The target is a DUF6950 domain-containing protein from Hyphomicrobiales.

Target sequence, possibly a single domain of the protein: MRIKGWERELRLVVEKHIALPSAYGISDCYIIADDAVEAVTGKRMFTGARGYRTAAGAAKKLRKRGFLTVADAFAARFAEIPAMMAQRGDIGVIHQPNGDVTGGVFTGLGFFTRDGDRAVFLPCTDVARAFRVD

Starting nanobody, numbered sequentially along the chain: EVQLVESGGGLVQAGGSLRLFCAASGFDISDDIMAWLRQAPGKRREWVALIVSSGTTLYADSVKDRFTISRDNAKNTVSLQMNSLKPEDTAIYFCARWDFGEDGLWGQGTQVTVSS

The predicted pose of the binder on its target:
Amino acid sequence: MRIKGWERELRLVVEKHIALPSAYGISDCYIIADDAVEAVTGKRMFTGARGYRTAAGAAKKLRKRGFLTVADAFAARFAEIPAMMAQRGDIGVIHQPNGDVTGGVFTGLGFFTRDGDRAVFLPCTDVARAFRVD
Amino acid sequence: EVQLVESGGGLVQAGGSLRLFCAASGFDISDDIMAWLRQAPGKRREWVALIVSSGTTLYADSVKDRFTISRDNAKNTVSLQMNSLKPEDTAIYFCARWDFGEDGLWGQGTQVTVSS
């Protein structure tokens, strides 16, 4: 269930991550999605899933819960929907050619995620899988 | 009512410059994320630049170091200075506010055409 004023809370998440560097555990594809989920629902996805500082630490947090990628974590928490049905505040993933999975959140400006050292808004048509946040 | 009106588009030669303006009414632009997006023929609308409430700016890679977004809080306007224009910058340019999803958050747009 979405909280009242979630649109404003999501704006604050986007502003926060625009100001932050790309860094595991600070601003990365999981943290952006998890902050967005908290903005929209008032709750983080999983207890104890933060607190890592490296790619290996992030992977360890996922493996500890039985997940291989952030997409597995999203699917365990939220119903998967057709990407074309996604709305502002829903989350999703992009599949990279090398097999990497990049998470983010749908916004009115595009799909908000990280690309290297910077935050970006990608076309929503680039999103491979989407998950209804409610 | 919230309204955004874009202006300043036109025809310009490659390498030239152009400044776009967005006049906002019905809300205070200093409290929001304001953005420019563009749509080239046959392509989907894409984000170009934004300015957040604190004044921090972010640019798409394709325009970085060539375009500058700014705002004038006293006039409630956002502008986009476009330098070193290329034919691939040809598009309709739209001003947008973060909390848009309604037709009124996207003005009619302003056409920018860059000839070689």

All structures here are computed, and each effect reflects how a model scores the predicted interface, with nothing measured.

The first step puts glycine in place of Ala35, a CDR1 residue of the binder that rests against the target's Leu109. The variant scores below the starting design, which stays the reference. The model finds no reliable binding arrangement for it. Losing the methyl group probably removes a small hydrophobic contact and may also loosen the backbone.

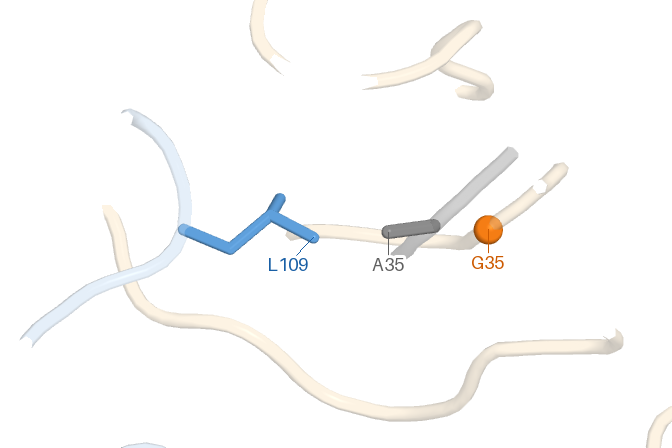
Glycine in place of Ala35 near Leu109, with the old side chain in gray, the new one in orange and target residues in blue. Dashes in these pictures mark polar contacts in a single prediction; the discussion ignores those that don't recur across predictions.

Next come valine in place of Thr56 in CDR2 and, in CDR3, lysine in place of Phe100 and glycine in place of Glu102. Thr56 grazes the target's Ile18, Phe100 grazes its Arg88, and Glu102 has no lasting partner. This design is far superior by the score and becomes the reference, with all three replacements kept. Val56 still only brushes Ile18, the other two make no stable contact, and the binder's Asp32 loses its salt bridge to the target's Arg11. The contacts do not explain the gain, and this step alone cannot assign it to one replacement.

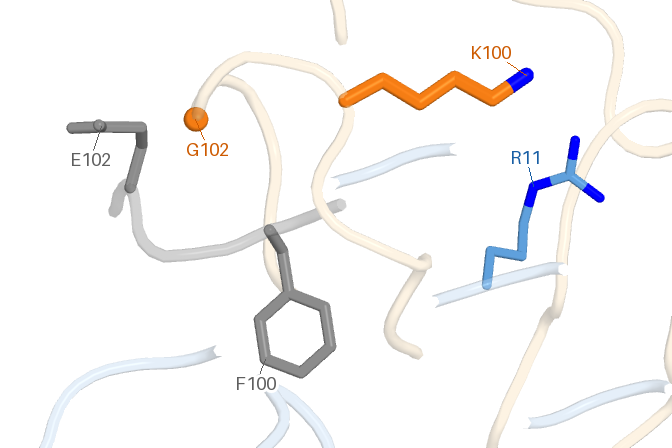
Lysine in place of Phe100 and glycine in place of Glu102, with the target's Arg11 and the old binder overlaid on the new pose.

The following step has isoleucine in place of Val52, a CDR2 residue lying against the target's Glu15. It scores above the reference, so Ile52 is carried forward. The longer side chain reaches Ile18 as well as Glu15, while the binder's Ser53 and Asp99 gain backbone hydrogen bonds with the target's Glu15 and Arg88, respectively. The extra carbon likely fills out the fit against the helix bearing Glu15 and Ile18.

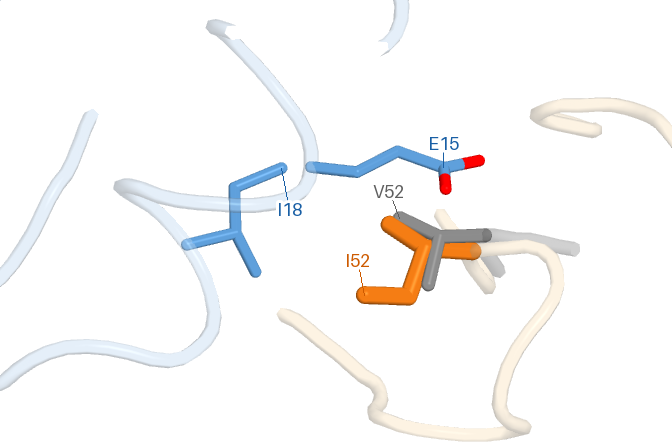
Isoleucine in place of Val52, beside the target's Glu15 and Ile18.

Glycine in place of Asp32, glutamine in place of Leu50 and asparagine in place of Asp99 are then tried together. Asp32 in CDR1 lightly touches the target's Arg11 and Glu15, and Leu50 in CDR2 sits against its Ile18 and Phe121. Asp99 in CDR3 holds Arg88 through packing, a salt bridge and a backbone hydrogen bond. The combination scores far below the reference and is dropped. No dependable pose emerges. A polar group on a hydrophobic patch and the loss of a charge pair are both plausible causes, but the three effects cannot be separated.

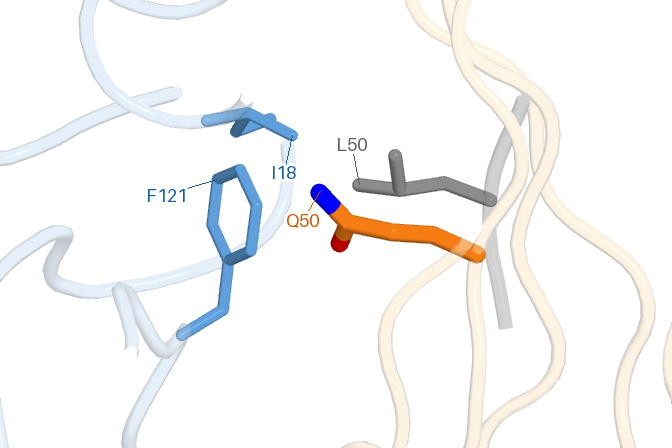
Glutamine in place of Leu50, with the target's Ile18 and Phe121.

Another step sets proline in place of Lys100, which in the reference just brushes the target's Glu7 and Arg88. By the score, the result is far inferior. Pro100 itself makes more contact, lying against the target's Leu10, Arg11, Val14 and Thr107 and forming a backbone-to-backbone hydrogen bond with Gly108. However, the binder's Ile33, Ala35 and Trp47 part from the target's Val14, Leu109 and Val120, respectively. The rigid ring may reshape CDR3 and draw it onto the surface used by the binder's Trp98, upsetting the wider fit.

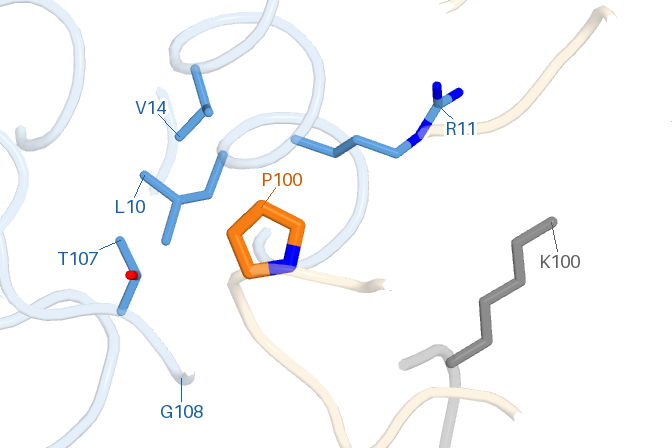
Proline in place of Lys100, with the target's Leu10, Arg11, Val14, Thr107 and Gly108 and the old binder overlaid on the new pose.

Glutamate in place of Asp99 lengthens the side chain that pairs with the target's Arg88 while keeping its charge. The reference scores above this variant and is retained. Glu99 has no persistent contact with the target. Negative charge alone therefore seems insufficient, and aspartate's shorter reach probably lets the salt bridge and backbone hydrogen bond form together.

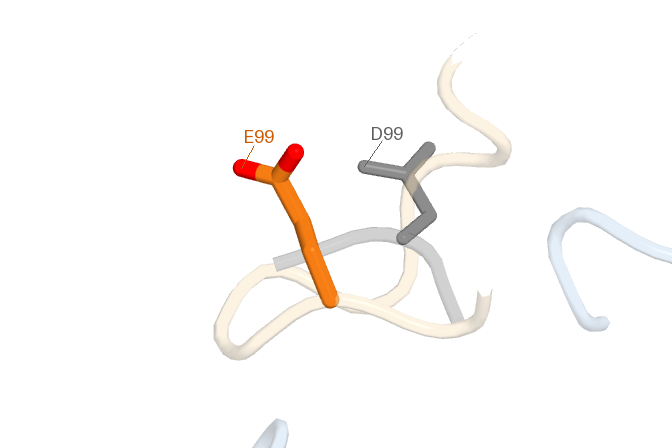
Glutamate in place of Asp99, with the old binder overlaid on the new pose and no target residue near enough to draw.

With tryptophan in place of Asp32, a large aromatic ring goes where the binder only skims the target's Arg11 and Glu15. This design falls far below the reference in score. Trp32 does lie against Arg11, and the binder's Asp103 picks up a salt bridge with Arg88. Yet Ala35 and Trp47 leave the target's Leu109 and Val120, and Ser53 loses its backbone hydrogen bond with Glu15. The replacement may alter how CDR1 seats the binder, at a cost the new contacts do not repay.

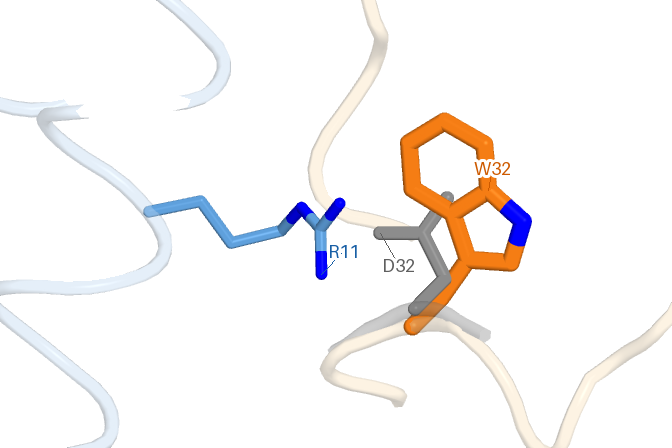
Tryptophan in place of Asp32, next to the target's Arg11.

The next replacement is lysine in place of Gly101, a CDR3 residue in marginal contact with the target's Arg88. It is inferior by the score and is not kept. Lys101 only grazes the target's Glu7 and Arg8, and the backbone hydrogen bond of the binder's Asp99 moves from Arg88 to Arg11. Trp98 loses its hydrogen bond to the Glu7 backbone, and Ile33 comes away from Val14. Glycine may allow a loop shape that is harder to adopt with a side chain present.

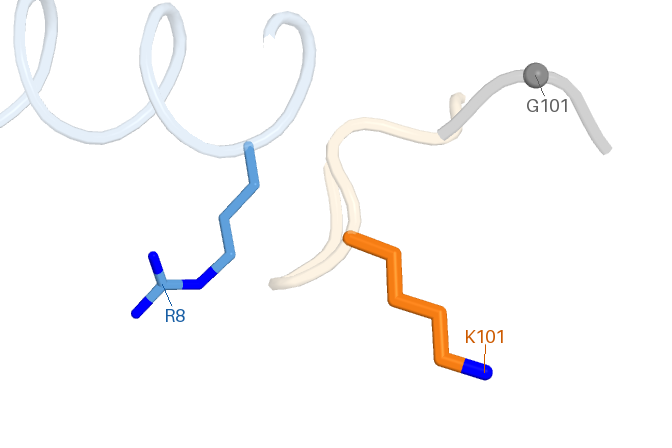
Lysine in place of Gly101, with the target's Arg8 and the old binder overlaid on the new pose.

One step combines histidine in place of Ile52, asparagine in place of Ser53 and glutamine in place of Gly101. In the reference, Ile52 covers the target's Glu15 and Ile18, Ser53 hydrogen-bonds to Glu15 through both backbone and side chain, and Gly101 skims Arg88. The trio scores far below the reference. His52 keeps both packing partners, but Asn53 bonds to Arg11 instead of Glu15, and Gln101 merely brushes Glu7 and Arg8. The binder's Trp98 also loses its hold on Glu7 and Leu10. The resemblance to the Lys101 variant suggests a similar shift in CDR3, though no one replacement can be blamed.

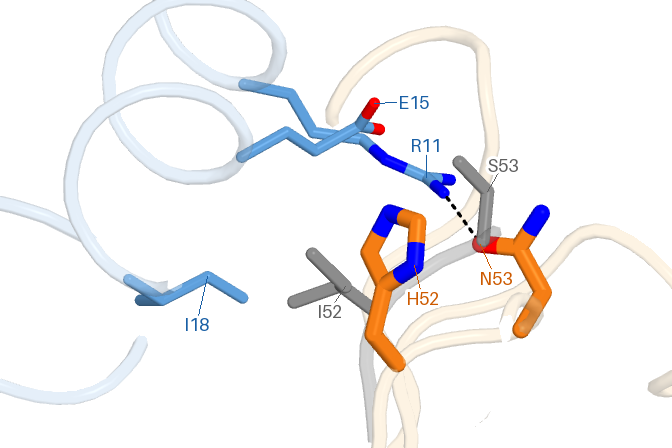
Histidine in place of Ile52 and asparagine in place of Ser53, with the target's Arg11, Glu15 and Ile18.

Phenylalanine in place of Lys100 restores the starting residue at a position that only lightly touches the target's Glu7 and Arg88. The score puts this design far below the reference. Phe100 makes a backbone hydrogen bond with Arg88, the salt bridge from the binder's Asp32 to Arg11 returns, and its Arg44 gains a hydrogen bond to the target's Thr125. These contacts do not account for the drop, but the reversal suggests that Lys100 supplied much of the earlier three-replacement gain. A flexible, charged side chain may suit this position better than either phenylalanine or proline.

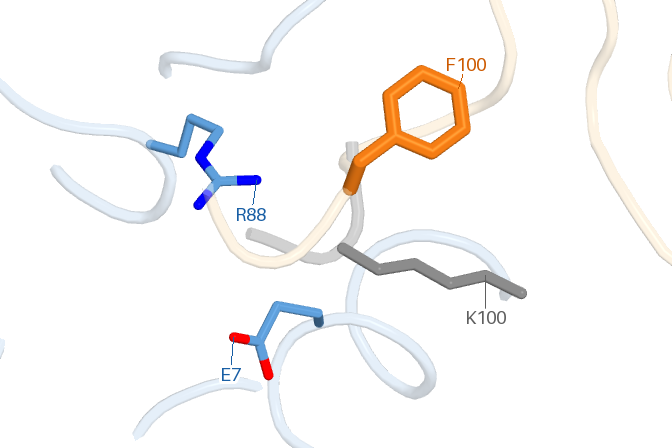
Phenylalanine in place of Lys100, with the target's Glu7 and Arg88.

A further step brings glycine in place of Asp31, glutamate in place of Ile52 and glycine in place of Arg97. Asp31 in CDR1 makes a backbone hydrogen bond with the target's Arg11, Ile52 lies on Glu15 and Ile18, and Arg97 in CDR3 grazes Leu109. The outcome is far inferior by the score, and the reference stands. The model cannot place this binder with confidence. Glu52 might be repelled by Glu15 and the glycines might slacken their loops, but none is tested alone.

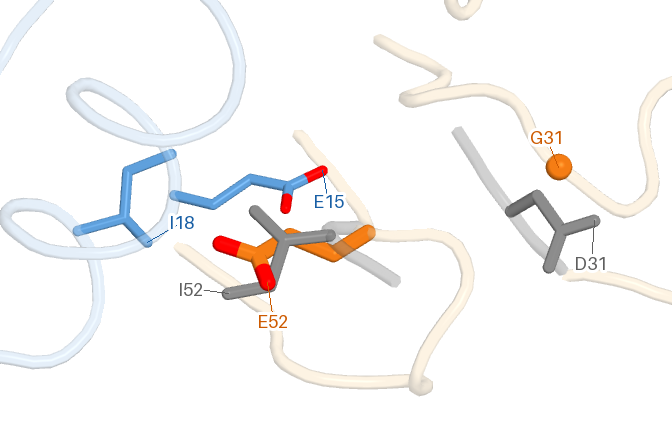
Glutamate in place of Ile52 and glycine in place of Asp31, with the target's Glu15 and Ile18.

Tyrosine in place of Ile33 changes a CDR1 residue that nestles against the target's Arg11, Val14 and Glu15. The reference scores far above it. Tyr33 keeps Arg11 and Glu15 and adds a hydrogen bond to the latter, but no longer packs against Val14. The binder's Ser53 loses both of its bonds to Glu15, and Leu50 leaves Ile18. The ring is probably too large for this spot and displaces CDR2 from the helix.

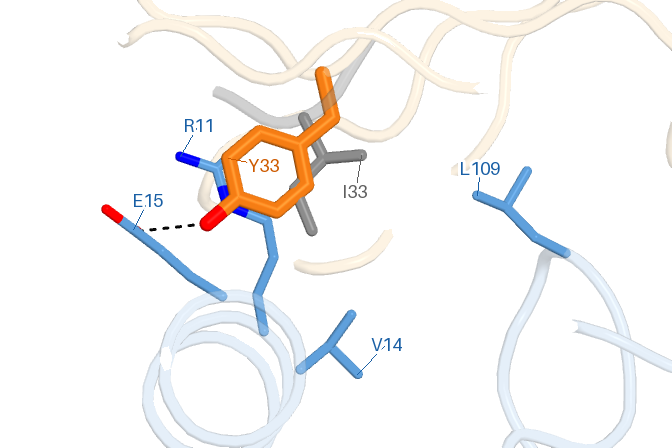
Tyrosine in place of Ile33, with the target's Arg11, Val14, Glu15 and Leu109.

Valine in place of Asp32 tests a small hydrophobic side chain where the aspartate skims the target's Arg11 and Glu15. This variant is far inferior to the reference by the score. Val32 touches the same two residues just as lightly, while the framework's Asp61 loses its distant salt bridge with the target's Arg118. The local contacts offer no explanation. Since tryptophan also fares badly here, the aspartate may support the shape of CDR1 or offer a favorable charge near Arg11.

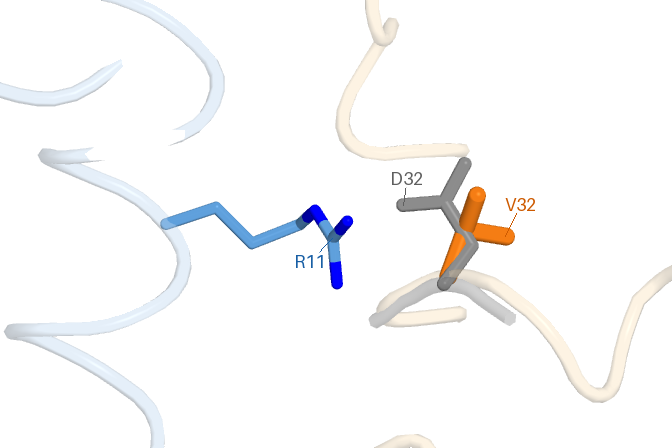
Valine in place of Asp32, near the target's Arg11.

Serine in place of Asp31, histidine in place of Ile33 and glycine in place of Leu58 make up the next step. Asp31 has its backbone hydrogen bond with the target's Arg11, Ile33 meets Arg11, Val14 and Glu15, and Leu58 in CDR2 rests on Ile18 and Ala119. Together they score far below the reference, and no trustworthy pose results. Removing two hydrophobic contacts at once is a likely cause, although the share of each replacement is unknown.

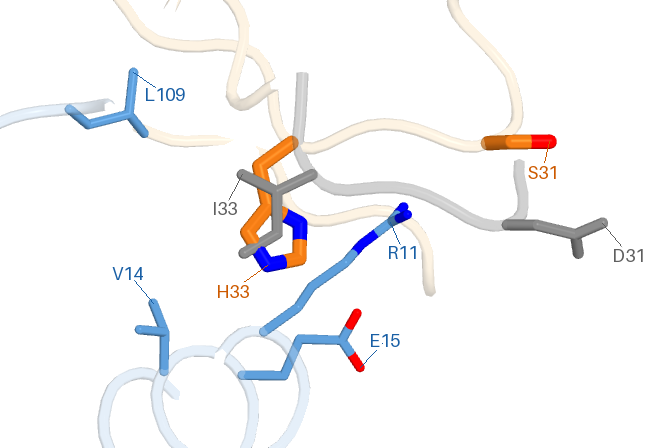
Histidine in place of Ile33 and serine in place of Asp31, with the target's Arg11, Val14, Glu15 and Leu109.

Asparagine in place of Ser53 is then tried alone, at the residue that makes two hydrogen bonds with the target's Glu15. By the score it is far inferior, and it is discarded. Asn53 hardly reaches Glu15. The binder's Ile33 loses Val14, Trp98 loses its bond to Glu7, and Asp99 switches its backbone hydrogen bond from Arg88 to Arg11. Serine's short hydroxyl side chain appears to fit Glu15 in a way the longer amide cannot, which may also help explain the earlier trio containing Asn53.

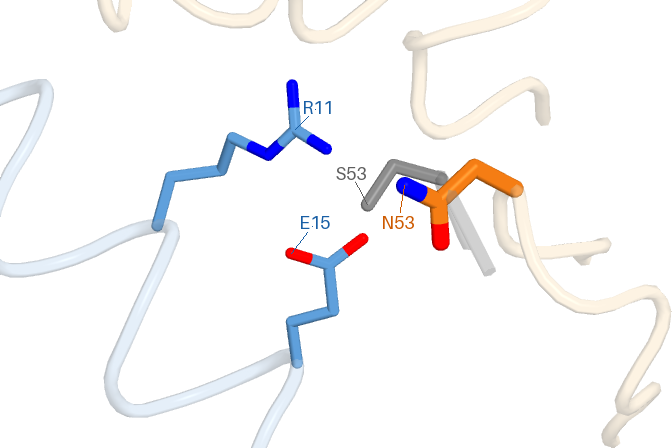
Asparagine in place of Ser53, with the target's Arg11 and Glu15.

The best design overall has isoleucine in place of Val52, valine in place of Thr56, lysine in place of Phe100 and glycine in place of Glu102. It scores far above the start, and its interface is predicted with confidence.

Final sequence: EVQLVESGGGLVQAGGSLRLFCAASGFDISDDIMAWLRQAPGKRREWVALIISSGVTLYADSVKDRFTISRDNAKNTVSLQMNSLKPEDTAIYFCARWDKGGDGLWGQGTQVTVSS

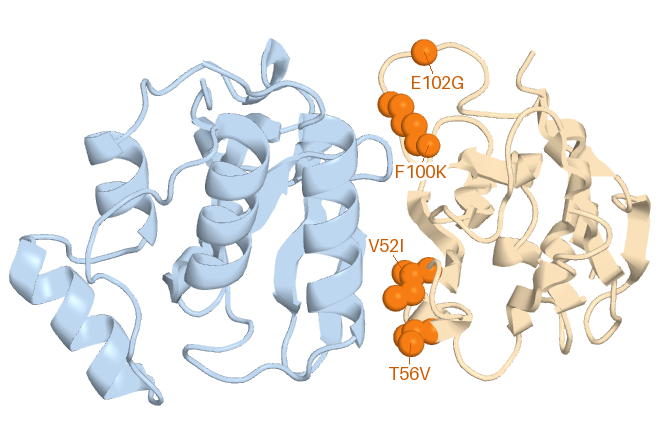
The whole final complex, with the target in pale blue, the binder in pale orange and the side chains that differ from the start as orange spheres.

For this target, the predictions favor closely fitting hydrophobic side chains along the helical face from Leu10 to Ile18 and the adjoining Leu109, Ala119, Val120 and Phe121. The binder supplies these through Ile33, Ala35, Trp47, Leu50, Ile52, Leu58 and Trp98, though Trp47 and Trp98 are never varied, and Leu50 and Leu58 change only in combinations. Short polar side chains are preferred as anchors: Ser53 for the target's Glu15 and Asp99 for its Arg88. The binder's Asp61 also pairs with the target's Arg118. The predictions further favor keeping the binder's Asp32, Lys100 and Gly101, despite their slight direct contact.

They disfavor a bulky ring at binder position 33, glycine at 35, longer side chains at 53 and 99, hydrophobic residues at 32, proline or phenylalanine at 100, and lysine at 101. A new contact at the replaced residue is a poor guide by itself, since several variants gain one while losing the surrounding fit.